# Reading a nanobody interface on ribosomal protein uS8

The target was uS8, a protein of the small ribosomal subunit, here from a candidate-phylum bacterium.

Target sequence: MMTNDIIGDMIARIRNSLRREVFYLELPSSNILEDIASILLKEGYLEKFETKGKHPKKILALHLKKDAIKGLERISKPSRRIYANLKNMPRVREGLGTAILSTSKGVLSDRMAKKEGVGGEVLFYLW

The site was built largely from strands and loops, with hydrophobic and aromatic side chains lying among charged ones, many of them basic. The binder was a 120-residue nanobody (VHH).

Starting design: QVQLVESGGGLVQPGGSLRLSCAASGFTEGIPLMSWVRQAPGEGFEWVSSINKDGNVYDGDSAKGRFTTSRDDAKNTLYLQMSNLQPEDTGVYYCATMGVTDDGELYFSWGQGTQVTVSS

Computed backbone of the complex, before any changes:
Amino acid sequence: MMTNDIIGDMIARIRNSLRREVFYLELPSSNILEDIASILLKEGYLEKFETKGKHPKKILALHLKKDAIKGLERISKPSRRIYANLKNMPRVREGLGTAILSTSKGVLSDRMAKKEGVGGEVLFYLW
Amino acid sequence: QVQLVESGGGLVQPGGSLRLSCAASGFTEGIPLMSWVRQAPGEGFEWVSSINKDGNVYDGDSAKGRFTTSRDDAKNTLYLQMSNLQPEDTGVYYCATMGVTDDGELYFSWGQGTQVTVSS
């Protein structure tokens, strides 16, 4: 059922891990999921991440930072794509979290996308 | 153009209750996420709670057990029912949201805030 929305699947697995207070999870790796993990690490939501094995059985392991992620919300879905441009880029303030975007310059946070001067598809929001 | 207007703040005694409202207008689709955020005098912003378009509520530590977040899609209004208020709950309460245009573009808005004061 969730095989065609790997970002949605990752989000669901992270939510489940946080609810269970288990700060480690593994999922099938892909380029976009590794790019997302890199941004989550840079933004302080992960302790680390690592990959195991090789394509096509490559595994992405996420080490979640306790109390860093309060919630996650899928924004753009396969059935309805949602975008942000420079004028409408989400403004990150204390208490409001981070938007993760797919842009022409790769996967970026809203902060990085604004600095790079690009908009893109808003994949999800976390806080 | 998205507009958010908070109301319902006021002066209340410790242990009292208030219901805050956030009237939202200018949205053309369902709002993905709406949040309550507060700021005590001289402090930074503290996330209080969020509710997504499906009605799922995410509570911050300050809200758990005392505050209930809900939305009324017919009125395009977000609510924060606060109970057992204490002096530390004093501050300006803001409604914040991410909105989606008909063209599928995301934007972000804050309201102007409503003052909540808890003192004897």

All structures and binding outcomes here came from computation, and none was measured. Numbering runs sequentially along each chain and follows no antibody scheme.

In the starting model, the binder's Leu33, Trp47, Ser50 and Tyr58 gathered around target Trp127. CDR3 made backbone hydrogen bonds with target Tyr83, while framework residues Val37 and Trp110 lay against target Leu96. This design was the first running best, and every substitution below was in the binder.

## 1. Y58L, G104A and L106I

When Y58L, G104A and L106I were introduced into the running best, predicted binding was weakened. Tyr58 in CDR2 had hydrogen-bonded to target Arg15 and rested on Gly71 and Trp127, while Gly104 and Leu106 in CDR3 had paired with the backbone of target Tyr83. Leucine cannot replace a tyrosine hydroxyl, but the mutant had no reliable pose, so the cause stayed open.

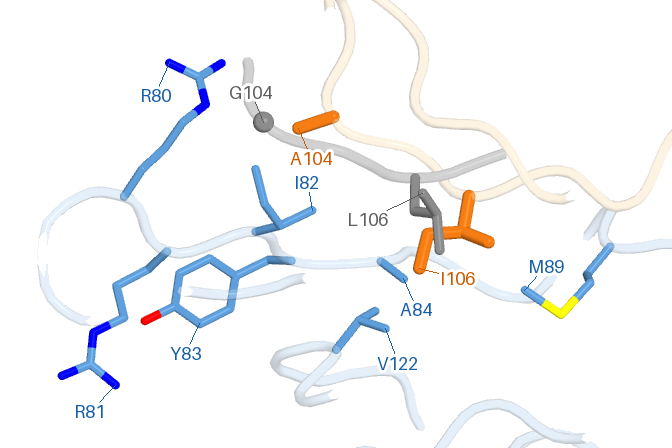
L106I and G104A near target Ile82, Tyr83 and Val122, with old side chains gray, new ones orange and target residues blue. Only one of the repeated predictions is pictured each time, with dashes for its possible hydrogen bonds; the description keeps to bonds found in a majority of the models.

## 2. S50M, N52Y and M98F

The call for S50M, N52Y and M98F was that predicted binding went down. In CDR2, Ser50 had touched target Trp127 and Asn52 had hydrogen-bonded to Glu73; in CDR3, Met98 had leaned on target Tyr125. Three bulkier side chains may have crowded the interface, though the mutant could not be placed confidently enough to tell.

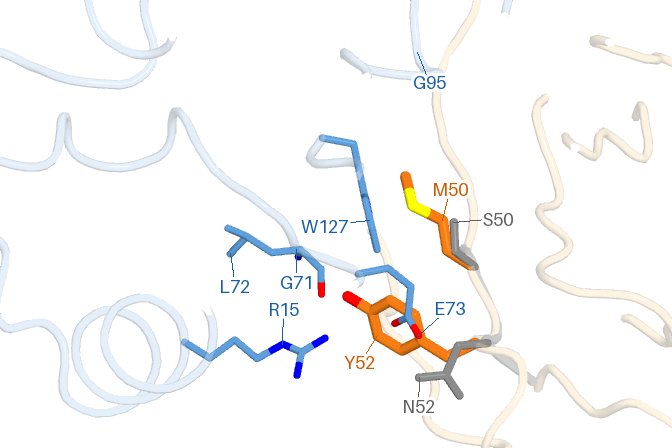
N52Y and S50M, overlaid on the earlier design's pose, near target Arg15, Glu73 and Trp127.

## 3. Y107W

Against the running best, Y107W was predicted to be about equivalent. Tyr107 in CDR3 had only grazed target Asn88, and tryptophan found no lasting partner. The binder's Glu105 also lost its hydrogen bond to target Asn85, at no evident cost. The starting design stayed in place.

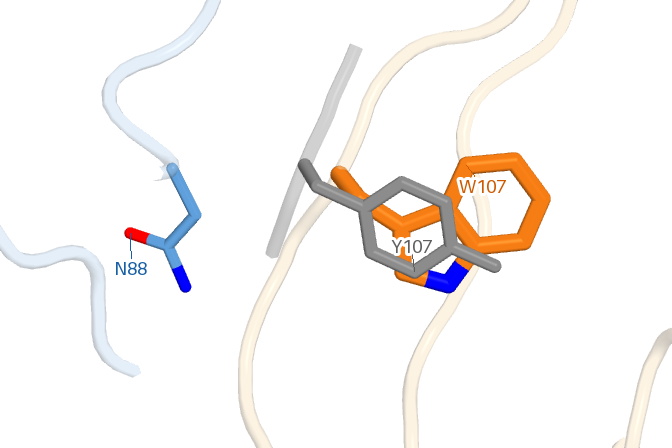
Y107W beside target Asn88.

## 4. G104R

G104R made predicted binding much stronger. Arginine kept the backbone hydrogen bond that glycine had made to target Tyr83, but put a positive charge near target Arg80, which would ordinarily be unfavorable. Elsewhere, the binder's Phe108 gained contact with target Tyr125, while its Ser50 and Leu106 eased away from target Trp127 and Ile82, respectively.

These contacts did not readily explain so large a gain. Replacing a flexible glycine may have steadied CDR3 for backbone pairing, although the earlier mutant containing alanine here lent that idea no support. G104R was carried forward.

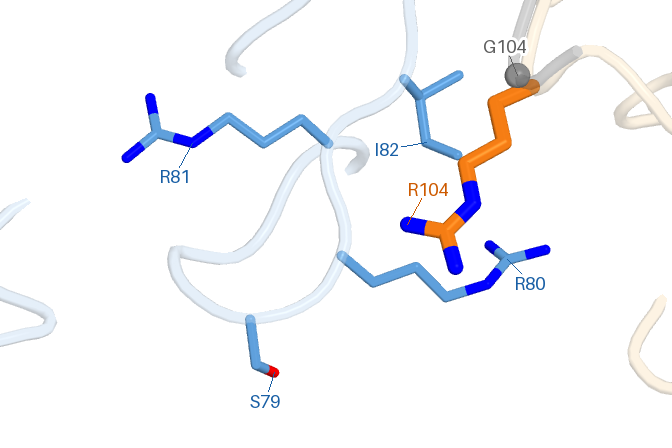
G104R near target Arg80, Arg81 and Ile82.

## 5. G30A

With G30A introduced, predicted binding was left essentially unchanged. Neither glycine nor alanine at this CDR1 position made a steady contact with the target, so the extra methyl group apparently had little to do. It was not kept.

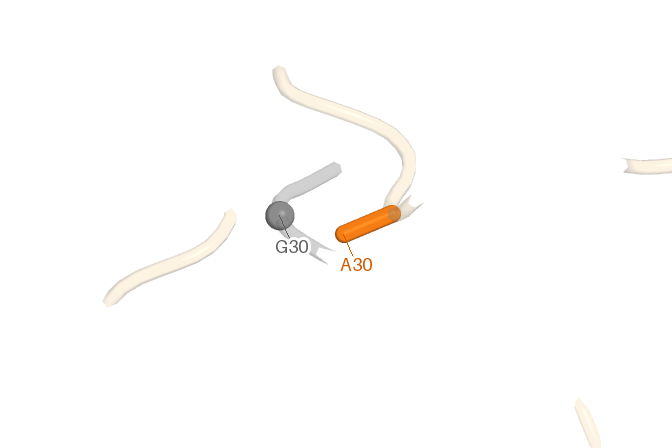
G30A, with no target residue near enough to be drawn.

## 6. Y58M and L106M

For Y58M with L106M, the prediction was sharply down. Tyr58 had been hydrogen-bonding to target Glu73 and the Leu72 backbone while covering Gly71 and Trp127. Methionine retained only the Trp127 contact. Met106, in contrast, preserved leucine's contacts with target Tyr83 and Val122 and added Ile75. The lost polar network at 58 was the likelier cause, though the two substitutions were not separated.

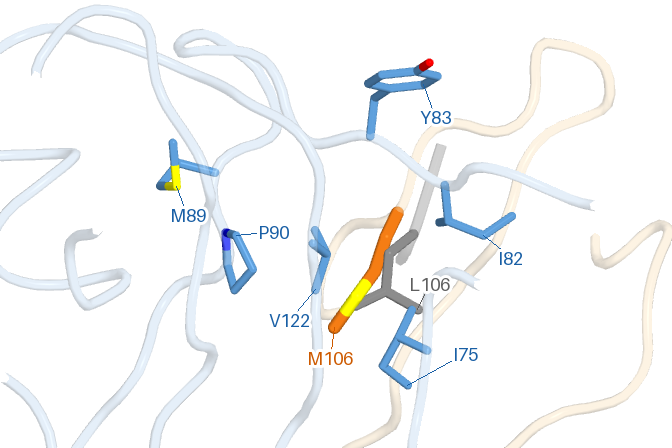
L106M among target Ile75, Tyr83 and Val122.

## 7. Y58V, L106F and F108I

Compared with the running best, Y58V, L106F and F108I together were predicted to be far weaker. The mutant removed the hydrogen-bonding ring at 58, enlarged the residue against target Val122, and replaced the CDR3 phenylalanine that had lain on target Val92 and Tyr125. No dependable pose emerged to distinguish their effects.

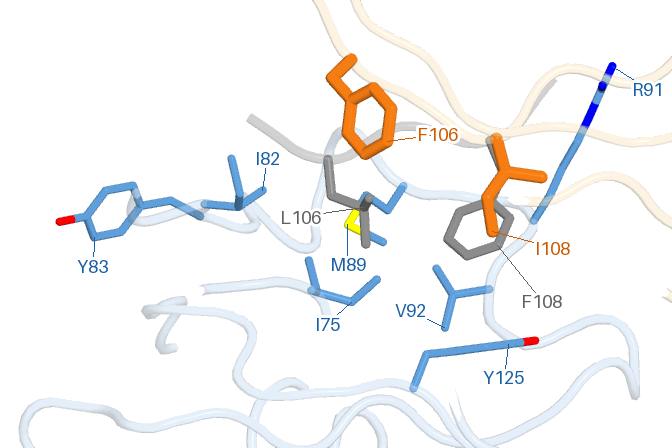
L106F and F108I, superimposed on the earlier design's pose, near target Ile75, Val92 and Tyr125.

## 8. S50G

S50G made computed binding weaker. Ser50 had only brushed target Trp127, but glycine lost even that, and the binder's Leu33 lost contact with target Glu73. Serine may have filled a small space or supported the local shape of CDR2, which would explain why so light a contact mattered.

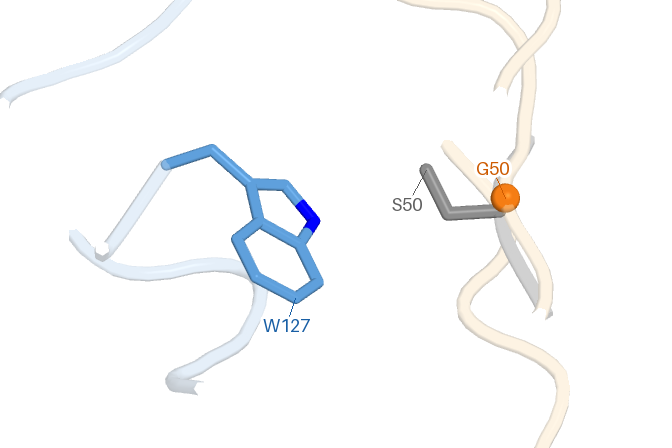
S50G beside target Trp127.

## 9. V100I

When V100I was introduced, predicted binding stayed about the same. Both branched side chains at this CDR3 position rested on target Ile82, and the binder's Arg104 now touched Ile82 too. Either seemed adequate for this hydrophobic spot, and valine was retained.

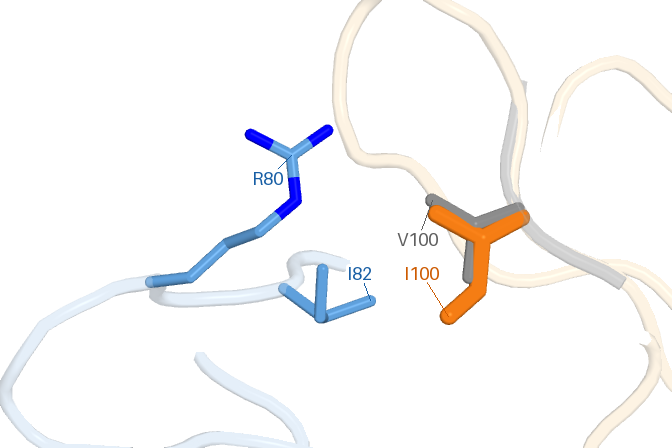
V100I near target Arg80 and Ile82.

## 10. L33Y and Y58W

The call for L33Y with Y58W was a steep drop in predicted binding. Tyr33 in CDR1 kept leucine's contacts with target Tyr125 and Trp127 but lost Glu73. Trp58 still covered target Gly71 and Trp127, but exchanged the hydrogen bonds to Leu72 and Glu73 for one to the Lys70 backbone.

The binder's Trp47 also came away from target Lys70 and Trp127, and its Asn52 stopped packing against Glu73. A new salt bridge from binder Lys53 to target Glu73 did not compensate. Two larger rings probably disturbed a closely fitted cluster.

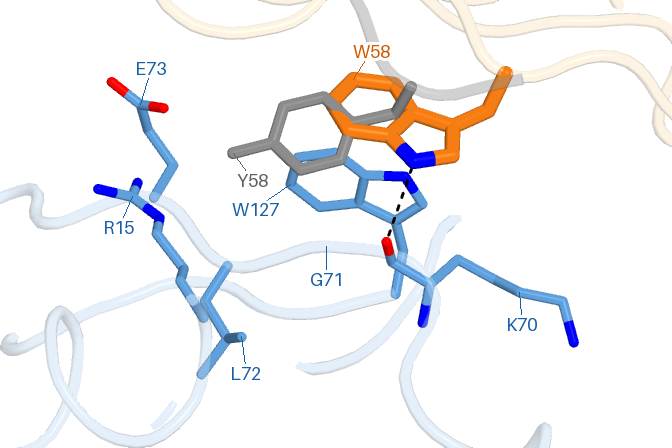
Y58W near target Lys70, Gly71, Leu72, Glu73 and Trp127.

## 11. R104N and L106I

Set against the running best, R104N with L106I was predicted to be weaker. Yet Asn104 replaced the like-charge approach to target Arg80 with a hydrogen bond and packed against Arg80 and Ile82. Ile106 kept target Val122 and added Ala84, Pro90 and a backbone hydrogen bond to Asn88. Both still paired with target Tyr83.

The richer contacts did not explain the decline. Both mutants containing L106I had fared worse, but neither tested it alone.

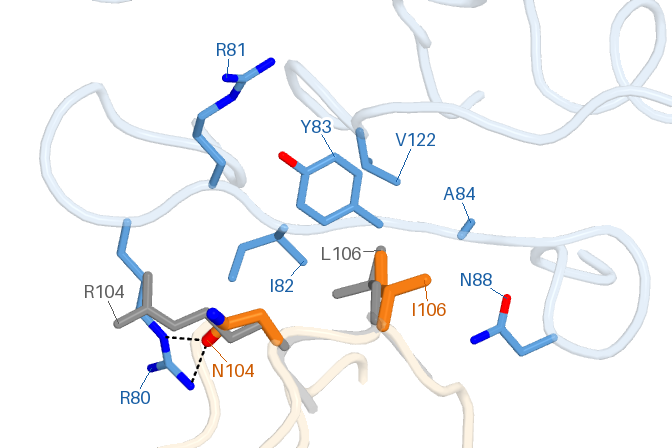
L106I and R104N near target Arg80, Ile82, Tyr83, Ala84 and Val122.

## 12. F108L

F108L made modelled binding weaker. The phenylalanine ring had reached target Val92 and Tyr125, whereas leucine merely skimmed Arg91. The binder's Met98 also lost target Ile75, and new contacts from binder Ser50 to Trp127 and Leu106 to Pro90 did not make up the difference. Hydrophobicity alone seemed insufficient here, and the ring's reach and flat face probably mattered.

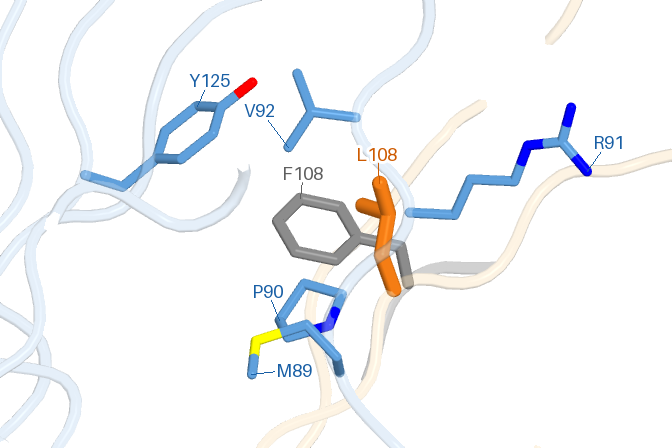
F108L near target Arg91, Val92 and Tyr125.

## 13. P32L and M98L

When P32L and M98L were introduced, predicted binding was improved. Position 32 in CDR1 traded a faint contact with target Glu73 for one with Ile75. Leu98 kept methionine's contact with target Tyr125 but gave up Ile75, which the binder's Leu106 picked up. Binder Phe108 left Tyr125.

The hydrophobic side chains may have settled into a better fit around target Ile75, but neither substitution could take the credit alone. Both joined G104R in the running best.

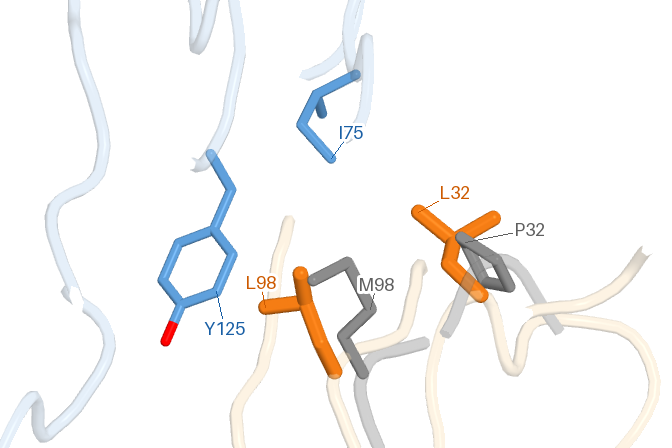
M98L and P32L near target Ile75 and Tyr125.

## 14. V57T

For V57T, the prediction was flat. Neither valine nor the similarly shaped, more polar threonine engaged the target consistently from this CDR2 position, despite sitting next to the binder's Tyr58. The running best did not change.

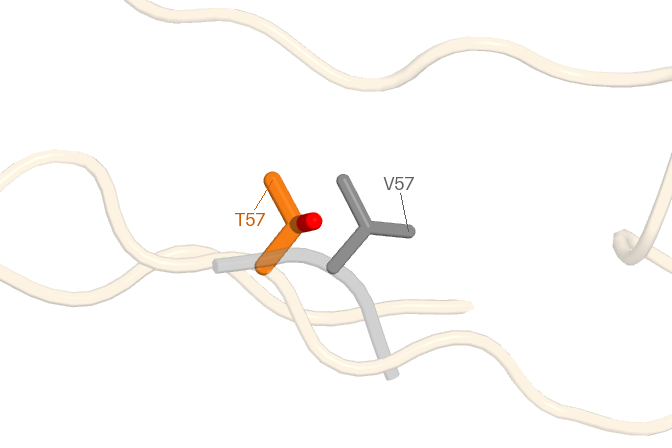
V57T, with no target residue within drawing range.

## 15. T28S, K53E and E105Q

Relative to the running best, T28S, K53E and E105Q together were predicted to be stronger. Position 28 in CDR1 stayed out of contact. Lys53 in CDR2 had had no steady partner, while glutamate lightly approached target Lys77 and Arg80, a sensible charge match. In CDR3, Gln105 traded glutamate's hydrogen bond to target Asn88 for packing against Tyr83.

The binder's Tyr58 also gained contact with target Glu73 and a hydrogen bond to the Leu72 backbone. The charge reversal may have helped, but it was never isolated. All three were carried forward.

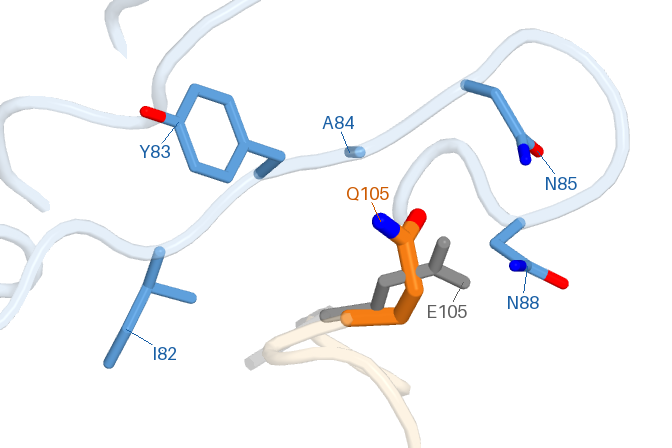
E105Q near target Tyr83, Asn85 and Asn88.

## 16. N52K

N52K made predicted binding much weaker. Lysine turned asparagine's hydrogen bond to target Glu73 into a salt bridge, but also brought its charge near target Arg15. The binder's Leu33 and Tyr58 stopped packing against Glu73, and its Val37 lost target Leu96. Gains between binder Glu29 and target Arg80, and binder Phe108 and target Leu96, did not offset this. Together with the earlier mutant containing N52Y, the result suggested that larger side chains fit poorly here.

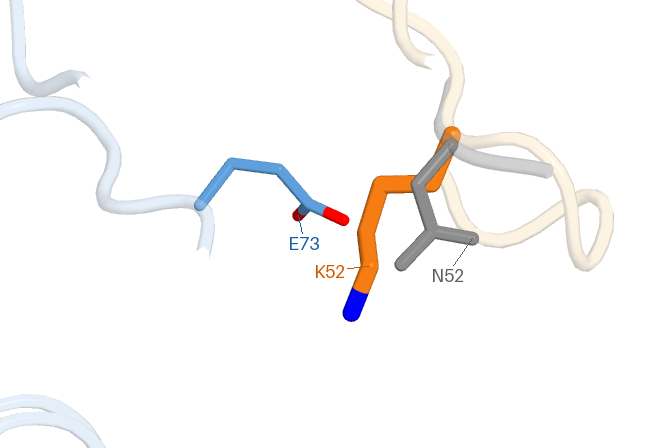
N52K beside target Glu73.

## The final design and what the target favors

The overall best was mutant 15, carrying T28S, P32L, K53E, M98L, G104R and E105Q. Its interface was modelled with confidence, and its predicted binding was far stronger than the starting design's.

Final design: QVQLVESGGGLVQPGGSLRLSCAASGFSEGILLMSWVRQAPGEGFEWVSSINEDGNVYDGDSAKGRFTTSRDDAKNTLYLQMSNLQPEDTGVYYCATLGVTDDRQLYFSWGQGTQVTVSS

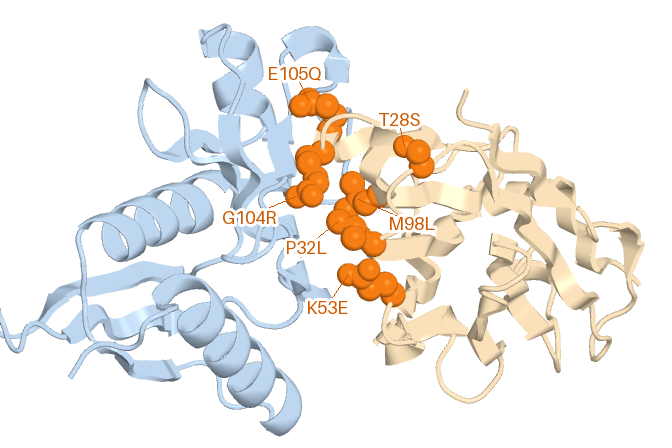
The whole final complex, with the target pale blue, the binder pale orange and side chains that differ from the start shown as orange spheres.

The predictions favored a snug cluster around target Trp127 and Glu73, formed by the binder's Leu33, Trp47, a small serine at 50, a compact hydrogen-bonding asparagine at 52, and Tyr58. Tyrosine offered both a ring and polar contacts, and every mutant replacing it fared worse, although always alongside other substitutions.

In CDR3, they favored backbone pairing with target Tyr83 through positions 104 and 106, with arginine at 104 giving the clearest single gain. Leucine at 106 and an aromatic ring at 108 were the preferred hydrophobic partners. Leucines at 32 and 98 suited target Ile75 and Tyr125 as a pair, and Glu53 and Gln105 were favored as part of a group. Framework Val37 and Trp110 covered target Leu96, though neither was varied.

Positions 30, 57, 100 and 107 tolerated the substitutions tried. The predictions argued against adding bulk around target Trp127, stripping the side chain from binder position 50, shrinking Phe108, or placing lysine at 52, where even a new salt bridge came with much weaker computed binding.